Biochemist: The target is the nitrous oxidase accessory protein NosL from Thermaceae: MHRRTLILSLPFLLQALAAPRALRVGVEACPYCFMTILDARHAAQAVNPQGKAFSYDDPACLLDQLNGWGGPSLTAKEVYLADFAASTRTAPRWIPAEGAVLYHHPRIRTPMGSGLLAFASREALEGHLKERPERAGGRILTWVQALKEGEKRPWVPADILSPPKAP

The starting nanobody, numbered sequentially, is: ELQLVESGGGLVQAGGSLTVSCAASGFTLSYYVVGWSRQAPGKERELVAYIRTNGDTNYEDTVKGRFTISRDNAKNTLYLQMNSLKPEDTAMYYCARLRHRGLGMPYWGQGTQVTVSG

Backbone model:
């Protein structure tokens, strides 16, 4: 479908390789929590300076990896979030994180328990809340605000205060 | 095989100092949030300090300013420098790879006893 062809110029090839990468639901695993990504509506993607893409099953996993709560060091040159309203379980509609509207409600069930959803616009969020009014009363954040809040406490619920349990 | 081996515990007088160490094998310390917990007889276990993968540190209020957590990535070893020790610091000290939700593999060592007299 998007095969850019045997008529390749270097700019087109580089753009195709650097675009947000398609997510292979049911195959790819999150590098933070190691869970297979089963619901693309919650997915996130980071692209490092070398152009390698990493897929996450929850925006919180990426936020927490960036804030040092686990996983290898990551420098993210580009970040994409699935628009919850426009994505399906099998296909994300990627949006740049810097333009996303994040919504947090502690009772929203998400793959890693963060209660975070991402939307392409305020209008998309408001449409979702009309469909799911029981989710009202949460907080709206930007990506930068979510990163800042994650500096003090991880977005993925973690038992930092409990002693470790035996394997 | 994953292992955490604590050492350096002992008897020390109040006001003294002690460093406990934790040698990790089978995994890379710097990829995990790692820390120290302690348990005194008859008490619940409590987190004392932890260090994040980016190097940021956190301390329980009762030890802040007296204890210093550090990590030597080349030796894959975690440290806790304890100064101005008090009798209430007496406990078994455990090195831990702290659990993340969904990561599923918390792990700790056998502990090293610190006893503060006087």
């Amino acid at each position: 479908m998007h095969r850019r062809t045997l008529i390749l110029s270097l700019p087109f090839l580089l753009q195709a390789l650097a675009a947000p990468r398609a997510l292979r639901v049911g195959v790819e695993a999150c590098p933070y929590c190691f869970m297979t990504i089963l619901d693309a509506r919650h997915a996130a993607q980071a692209v490092n300076p070398q152009g390698k893409a990493f897929s996450y099953d929850d925006p919180a996993c990426l936020l927490d990896q960036l804030n040092g709560w686990g996983g290898p060091s990551l420098t993210a040159k580009e970040v994409y979030l699935a628009d919850f309203a426009a994505s399906t379980r099998t296909a994300p509609r990627w949006i740049p994180a810097e333009g996303a509207v994040l919504y947090h409600h502690p009772r929203i069930r998400t793959p890693m328990g963060s209660g975070l959803l991402a939307f392409a616009s305020r209008e998309a969020l408001e449409g979702h809340l009309k469909e799911r009014p029981e989710r009202a009363g949460g907080r709206i954040l930007t990506w930068v605000q979510a990163l800042k809040e994650g500096e003090k406490r991880p977005w993925v619920p973690a038992d930092i205060l409990s002693p470790p349990k035996a394997p | 095989e994953l292992q955490l081996v604590e050492s350096g515990g002992g008897l020390v007088q109040a006001g003294g100092s002690l460093t406990v160490s934790c040698a990790a094998s089978g995994f890379t310390l710097s990829y995990y949030v790692v820390g120290w917990s302690r348990q005194a007889p008859g008490k619940e276990r409590e987190l004392v300090a932890y260090i994040r993968t980016n190097g940021d540190t956190n301390y329980e209020d009762t030890v802040k300013g007296r204890f210093t957590i550090s990590r030597d990535n080349a030796k894959n070893t975690l440290y806790l420098q304890m100064n101005s020790l008090k009798p209430e610091d007496t406990a078994m000290y455990y090195c831990a790879r702290l659990r993340h939700r969904g990561l599923g593999m918390p792990y700790w060592g056998q502990g090293t006893q610190v006893t503060v007299s006087g």

Structural biologist: All the structures and binding outcomes here come from computation rather than measurement.

Biochemist: How does Tyr31 to Asp, in the binder's CDR1, change affinity for the target?

Structural biologist: It's predicted to lower it sharply. Tyr31 rests against target Pro72 and makes a backbone hydrogen bond with target Gly71. With Asp, no reliable binding arrangement emerges. A small, charged side chain is presumably a poor substitute for an aromatic ring against proline.

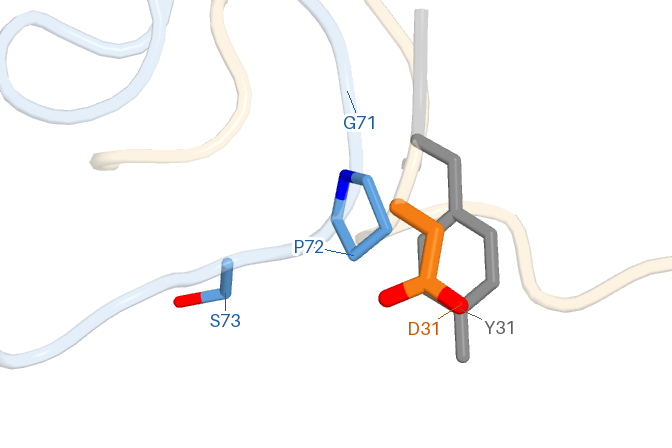
Tyr31 to Asp beside target Gly71, Pro72 and Ser73, with the old side chain gray, the new one orange and target residues blue. Only one of the repeated predictions is pictured each time, with dashes for its possible hydrogen bonds; the text follows the consensus of the predictions, so the two can differ.

Biochemist: Is the Arg52 to Tyr variant, in CDR2, going to bind worse?

Structural biologist: Yes, far worse in the prediction. Arg52 hydrogen-bonds to the backbone of target Asn67 and Glu151 and lies against Gly68 and Trp69. The variant can't be placed with confidence. A rigid ring probably can't reach both backbone sites as a flexible, positive chain can.

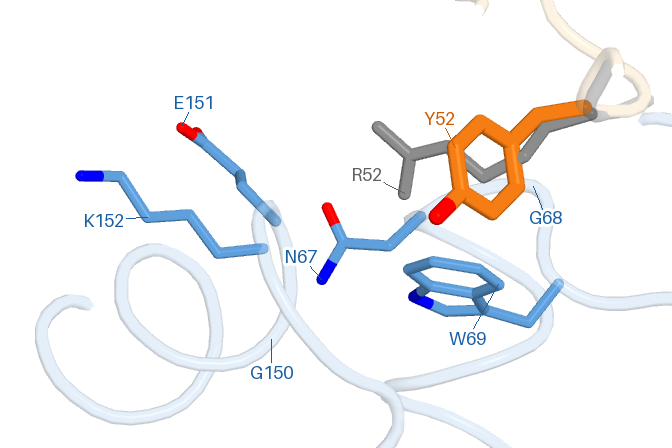
Arg52 to Tyr, overlaid on the parent's pose, with target Asn67, Gly68, Trp69 and Glu151.

Biochemist: What's the verdict on Tyr31 to Asp together with Leu103 to Arg in CDR3?

Structural biologist: Unfavourable, with much weaker predicted binding and no dependable pose. Leu103 makes a hydrophobic contact with target Phe34 in the parent. Asp31 is already very damaging alone, so Arg103's share is unknown.

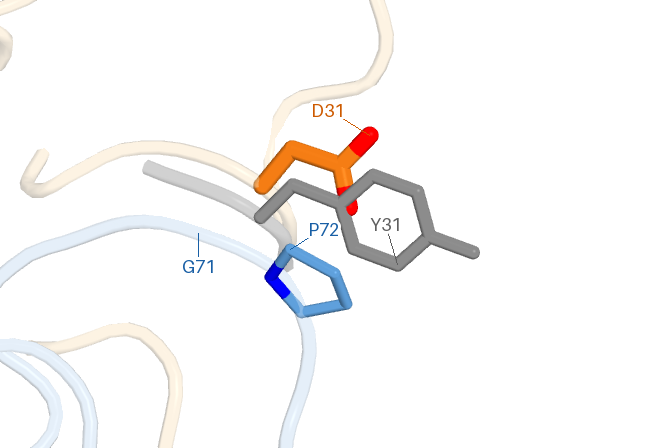
Tyr31 to Asp beside target Gly71 and Pro72.

Biochemist: How does Val33 to Phe, in CDR1, change affinity?

Structural biologist: A steep drop is expected. Val33 sits against target Trp69, as do binder Tyr50 and Arg52. The variant gives no convincing complex, perhaps because that crowded spot has no room for another ring.

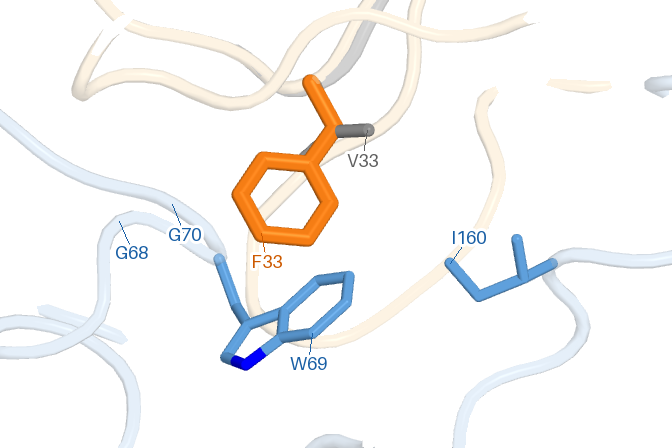
Val33 to Phe, overlaid on the parent's pose, with target Trp69 and Ile160.

Biochemist: Is the Arg52 to Lys variant going to bind worse?

Structural biologist: No, it's predicted to bind better, and it becomes the parent. Lys keeps the hydrogen bonds to the backbone of target Asn67 and Glu151, and the packing against Gly68 and Trp69. Its smaller positive tip may fit more easily, though the unchanged contacts don't explain the gain.

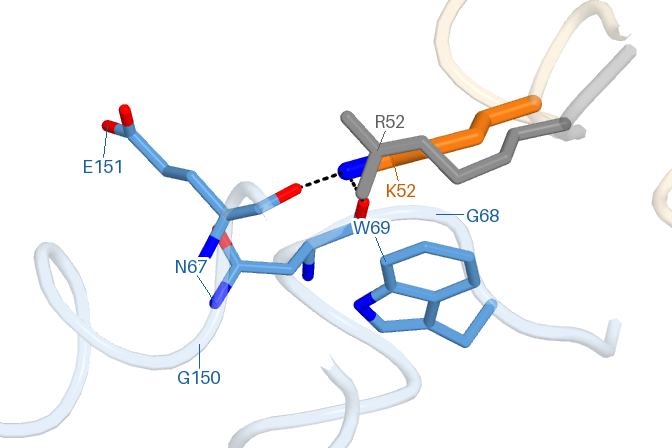
Arg52 to Lys among target Asn67, Gly68, Trp69 and Glu151.

Biochemist: What's the verdict on Asn54 to Asp in CDR2 with Leu98 to Asp in CDR3?

Structural biologist: Unfavourable: modelled binding weakens. Asp54 still touches target Gly68 but loses the hydrogen bond to Asn67's backbone, as a carboxylate lacks the amide's donor. Leu98 only grazes target Ile160 and Pro164, whereas Asp98 contacts Ile160 and Leu161 and hydrogen-bonds to the latter's backbone. The lost bond or the cost of burying charge may outweigh that gain, but the swaps can't be separated.

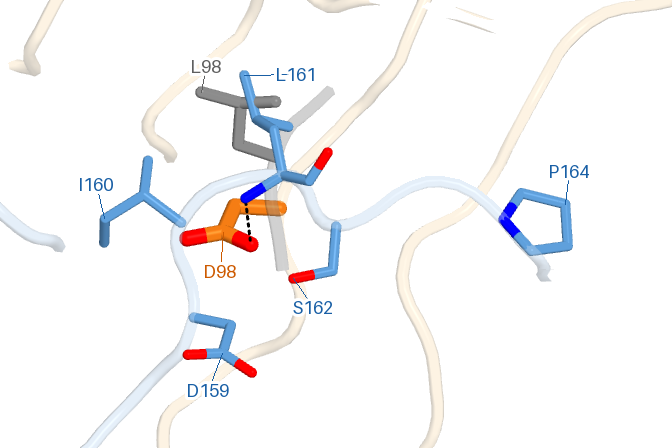
Leu98 to Asp near target Ile160, Leu161 and Pro164.

Biochemist: How do Arg101 to Pro and Gly102 to Arg, both in CDR3, change affinity?

Structural biologist: They're predicted to raise it, and both join the parent. Arg101 touches target Pro157 and Ala158, while Pro101 meets target Tyr32, Val156, Ala158 and Ile160. Gly102 hardly reaches target Cys33, but Arg102 lies across Cys33, Met35 and Met112. Elsewhere, binder Arg45 and Thr53 gain hydrogen bonds to the target backbone, and Arg99 loses its salt bridge to target Asp159. Broader nonpolar packing plausibly helps, with the credit going to the pair.

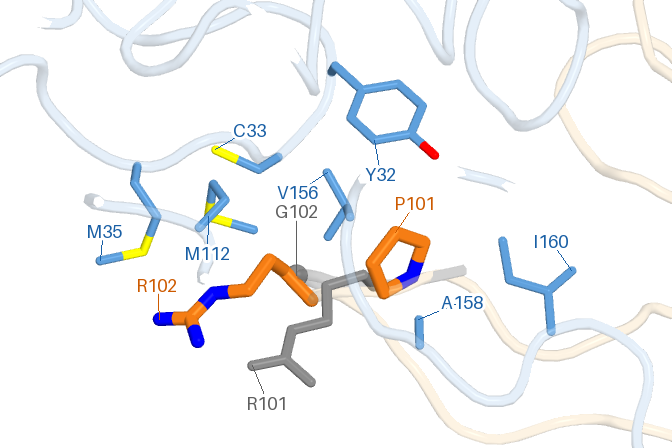
Arg101 to Pro and Gly102 to Arg with target Tyr32, Cys33, Met35, Met112, Val156, Ala158 and Ile160.

Biochemist: Is the Leu29 to Phe variant, in CDR1, going to bind worse?

Structural biologist: No, better by the computation, so Phe29 stays. Neither residue has a lasting contact with the target. Binder Val33 actually loses touch with target Ile160, and Thr53 loses its bond to target Gly71. The contacts don't account for the gain, though Phe might support the loop's shape.

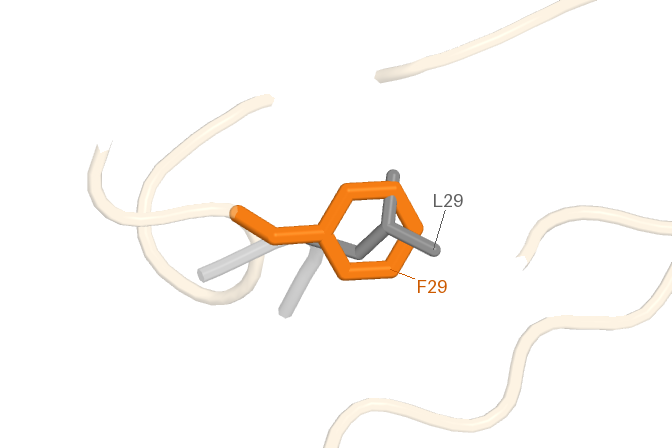
Leu29 to Phe, with no target residue near enough to draw.

Biochemist: What's the verdict on Lys52 to His with Leu103 to Ile?

Structural biologist: Strongly unfavourable for predicted binding, and the placement becomes uncertain. His is shorter than Lys and mostly neutral, so it may fail to bridge target Asn67 and Glu151. Ile could also alter the fit against target Phe34. This variant can't apportion the blame.

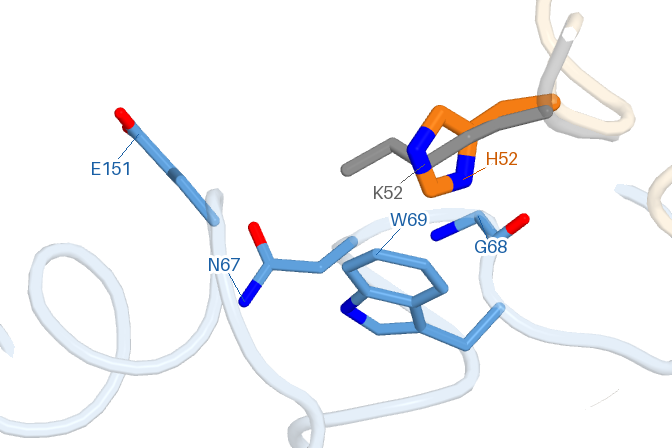
Lys52 to His, overlaid on the parent's pose, with target Asn67, Gly68, Trp69 and Glu151.

Biochemist: How does Met105 to Gly, in CDR3, change affinity?

Structural biologist: It's expected to raise it, making this the new parent. Neither residue steadily touches the target, but binder His100 now packs against target Cys33 and Phe34. Meanwhile Arg45 loses its bond to target Pro164, and Pro101 and Arg102 lose contact with target Ile160 and Met112, respectively. Glycine may let the loop settle differently, an indirect effect.

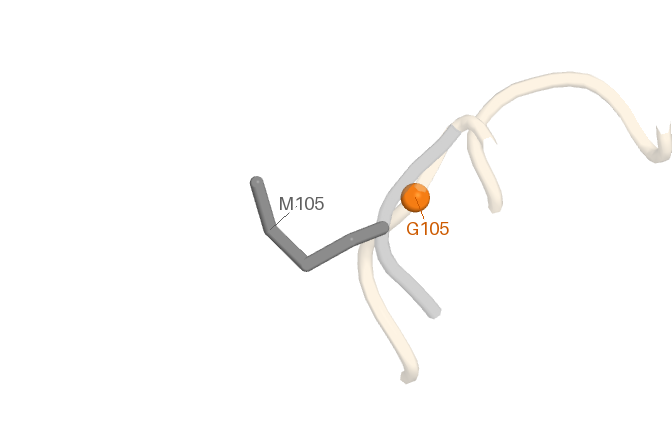
Met105 to Gly, with no target residue within drawing range.

Biochemist: Is the Thr53 to Ser variant, in CDR2, going to bind worse?

Structural biologist: Yes, worse as modelled. Ser keeps the hydrogen bonds to target Gly68's backbone but loses Thr's packing against Gly68 and Gly70, although binder Val33 regains target Ile160. Glycines leave their backbone exposed, and Thr's methyl group probably helps cover it.

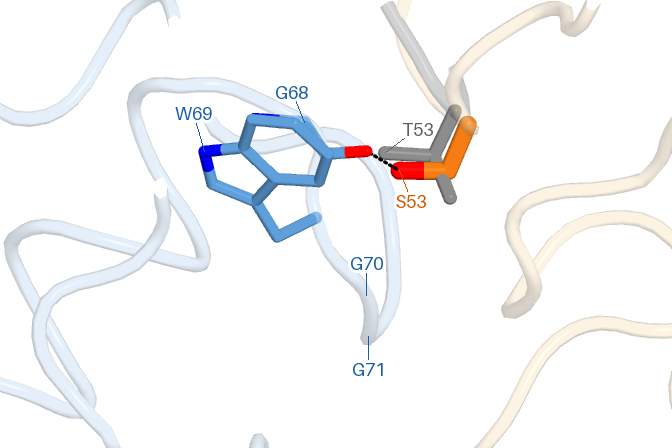
Thr53 to Ser beside target Gly68, Trp69, Gly70 and Gly71.

Biochemist: What's the verdict on Asn54 to Tyr?

Structural biologist: Unfavourable, with weaker computed binding. Tyr spreads over target Leu66, Asn67, Gly68 and Ser73 and hydrogen-bonds to the backbone of Gln65 and Leu74. Like Asp, though, it gives up the bond to target Asn67, which may matter more than the added contact.

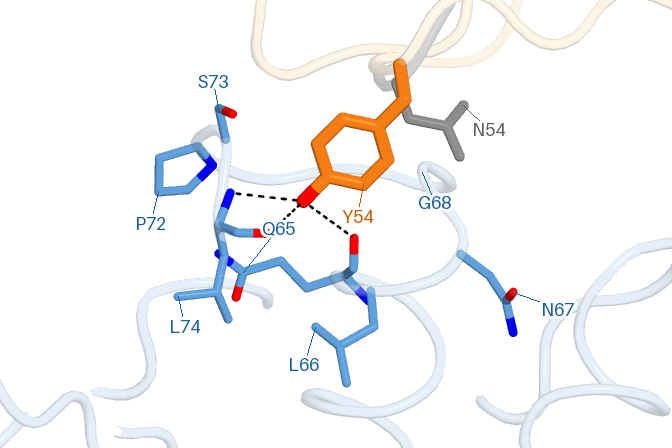
Asn54 to Tyr among target Gln65, Leu66, Asn67, Gly68, Ser73 and Leu74.

Biochemist: How does Pro106 to Met, in CDR3, change affinity?

Structural biologist: Predicted affinity is about unchanged, so the parent keeps Pro. Pro106 touches target Pro164, and Met extends that to Ser162 and Pro163. But binder Arg45 leaves target Pro164, and His100 trades target Cys33 and Phe34 for Gly70. The gains and losses may cancel.

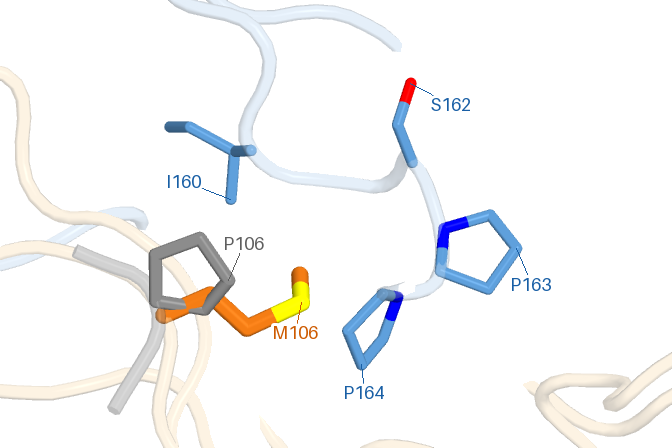
Pro106 to Met near target Ser162, Pro163 and Pro164.

Biochemist: Is a variant with only Lys52 to His going to bind worse?

Structural biologist: Yes, it's predicted to be far worse, with no trustworthy pose. So His52 does the damage even without Ile103. Arg and Lys both reach the backbone of target Asn67 and Glu151, while Tyr and His fare badly, suggesting a need for a long, flexible, positive donor.

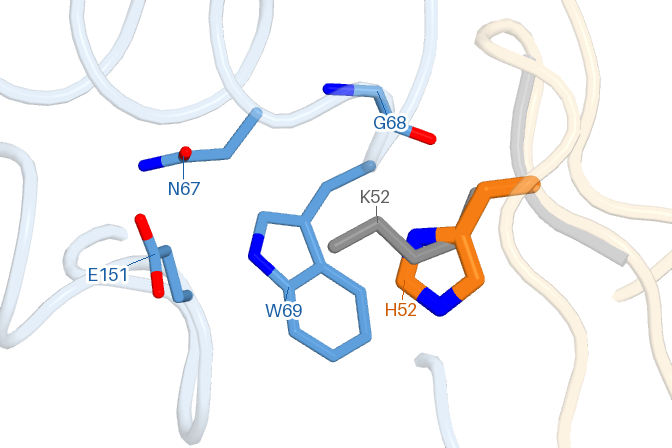
Lys52 to His beside target Asn67, Gly68, Trp69 and Glu151.

Biochemist: What's the verdict on Val33 to Tyr?

Structural biologist: Unfavourable, with a large expected loss of binding. As with Phe, the binder has no clear placement. Both results suggest that the space beside target Trp69 suits a compact side chain.

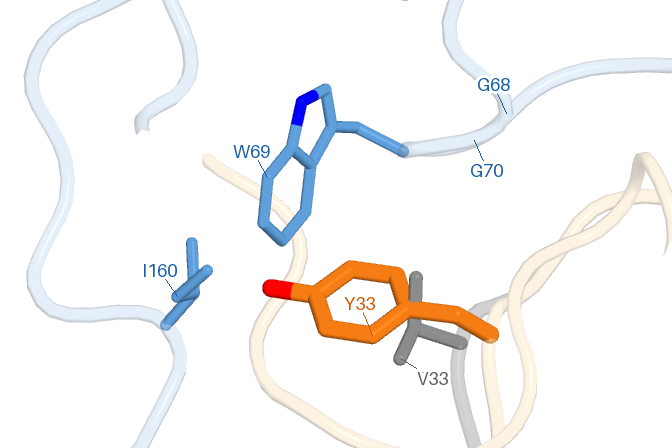
Val33 to Tyr near target Gly68, Trp69, Gly70 and Ile160.

Biochemist: How does Tyr32 to Asp in the binder's CDR1, with Asn54 to Asp, change affinity?

Structural biologist: It's predicted to fall a long way. Binder Tyr32 just brushes target Phe34, Asp32 holds no stable contact, and Asp54 again loses the bond to target Asn67. The binder shifts: Leu47 meets target Leu161, and His100 leaves target Cys33 and Phe34 to pack against the target's own Tyr32. The lost ring may have braced the loops, but neither swap is isolated.

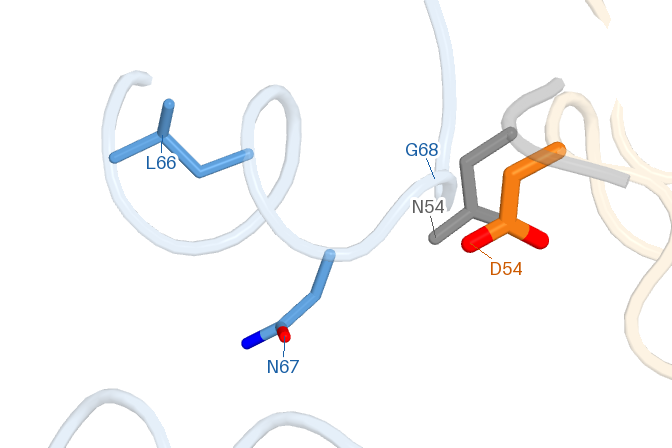
Asn54 to Asp beside target Leu66, Asn67 and Gly68.

Biochemist: Which design comes out best overall?

Structural biologist: The one carrying Leu29 to Phe, Arg52 to Lys, Arg101 to Pro, Gly102 to Arg and Met105 to Gly. It's predicted to bind far better than the start, with a confidently modelled interface: ELQLVESGGGLVQAGGSLTVSCAASGFTFSYYVVGWSRQAPGKERELVAYIKTNGDTNYEDTVKGRFTISRDNAKNTLYLQMNSLKPEDTAMYYCARLRHPRLGGPYWGQGTQVTVSG

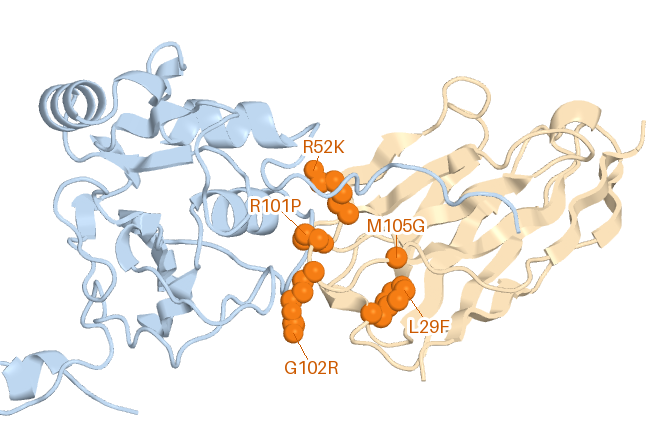
The final complex, with the target pale blue, the binder pale orange and side chains that differ from the start as orange spheres.

Biochemist: So what does this target want from a binder?

Structural biologist: The predictions favour a close fit to its glycine-rich loop, Asn67 to Pro72. On the binder, that means Lys52 and Asn54 donating hydrogen bonds to the target backbone, Thr53 both bonding and packing, compact Val33 and aromatic Tyr50 against target Trp69, and Tyr31's ring against target Pro72.

In CDR3, they favour Pro101 paired with Arg102, flanked by His100 and Leu103, covering the largely nonpolar target residues Cys33, Phe34, Met35, Met112, Val156 and Ala158. Binder Arg45, Pro106 and Trp108 gather around target Pro164, while Phe29 and Gly105 seem to help indirectly.

They argue against rings at binder positions 33 and 52, Asp at 31, Ser at 53 and, less cleanly, anything that costs Asn54 its hydrogen bond. Extra contact alone doesn't guarantee better predicted binding.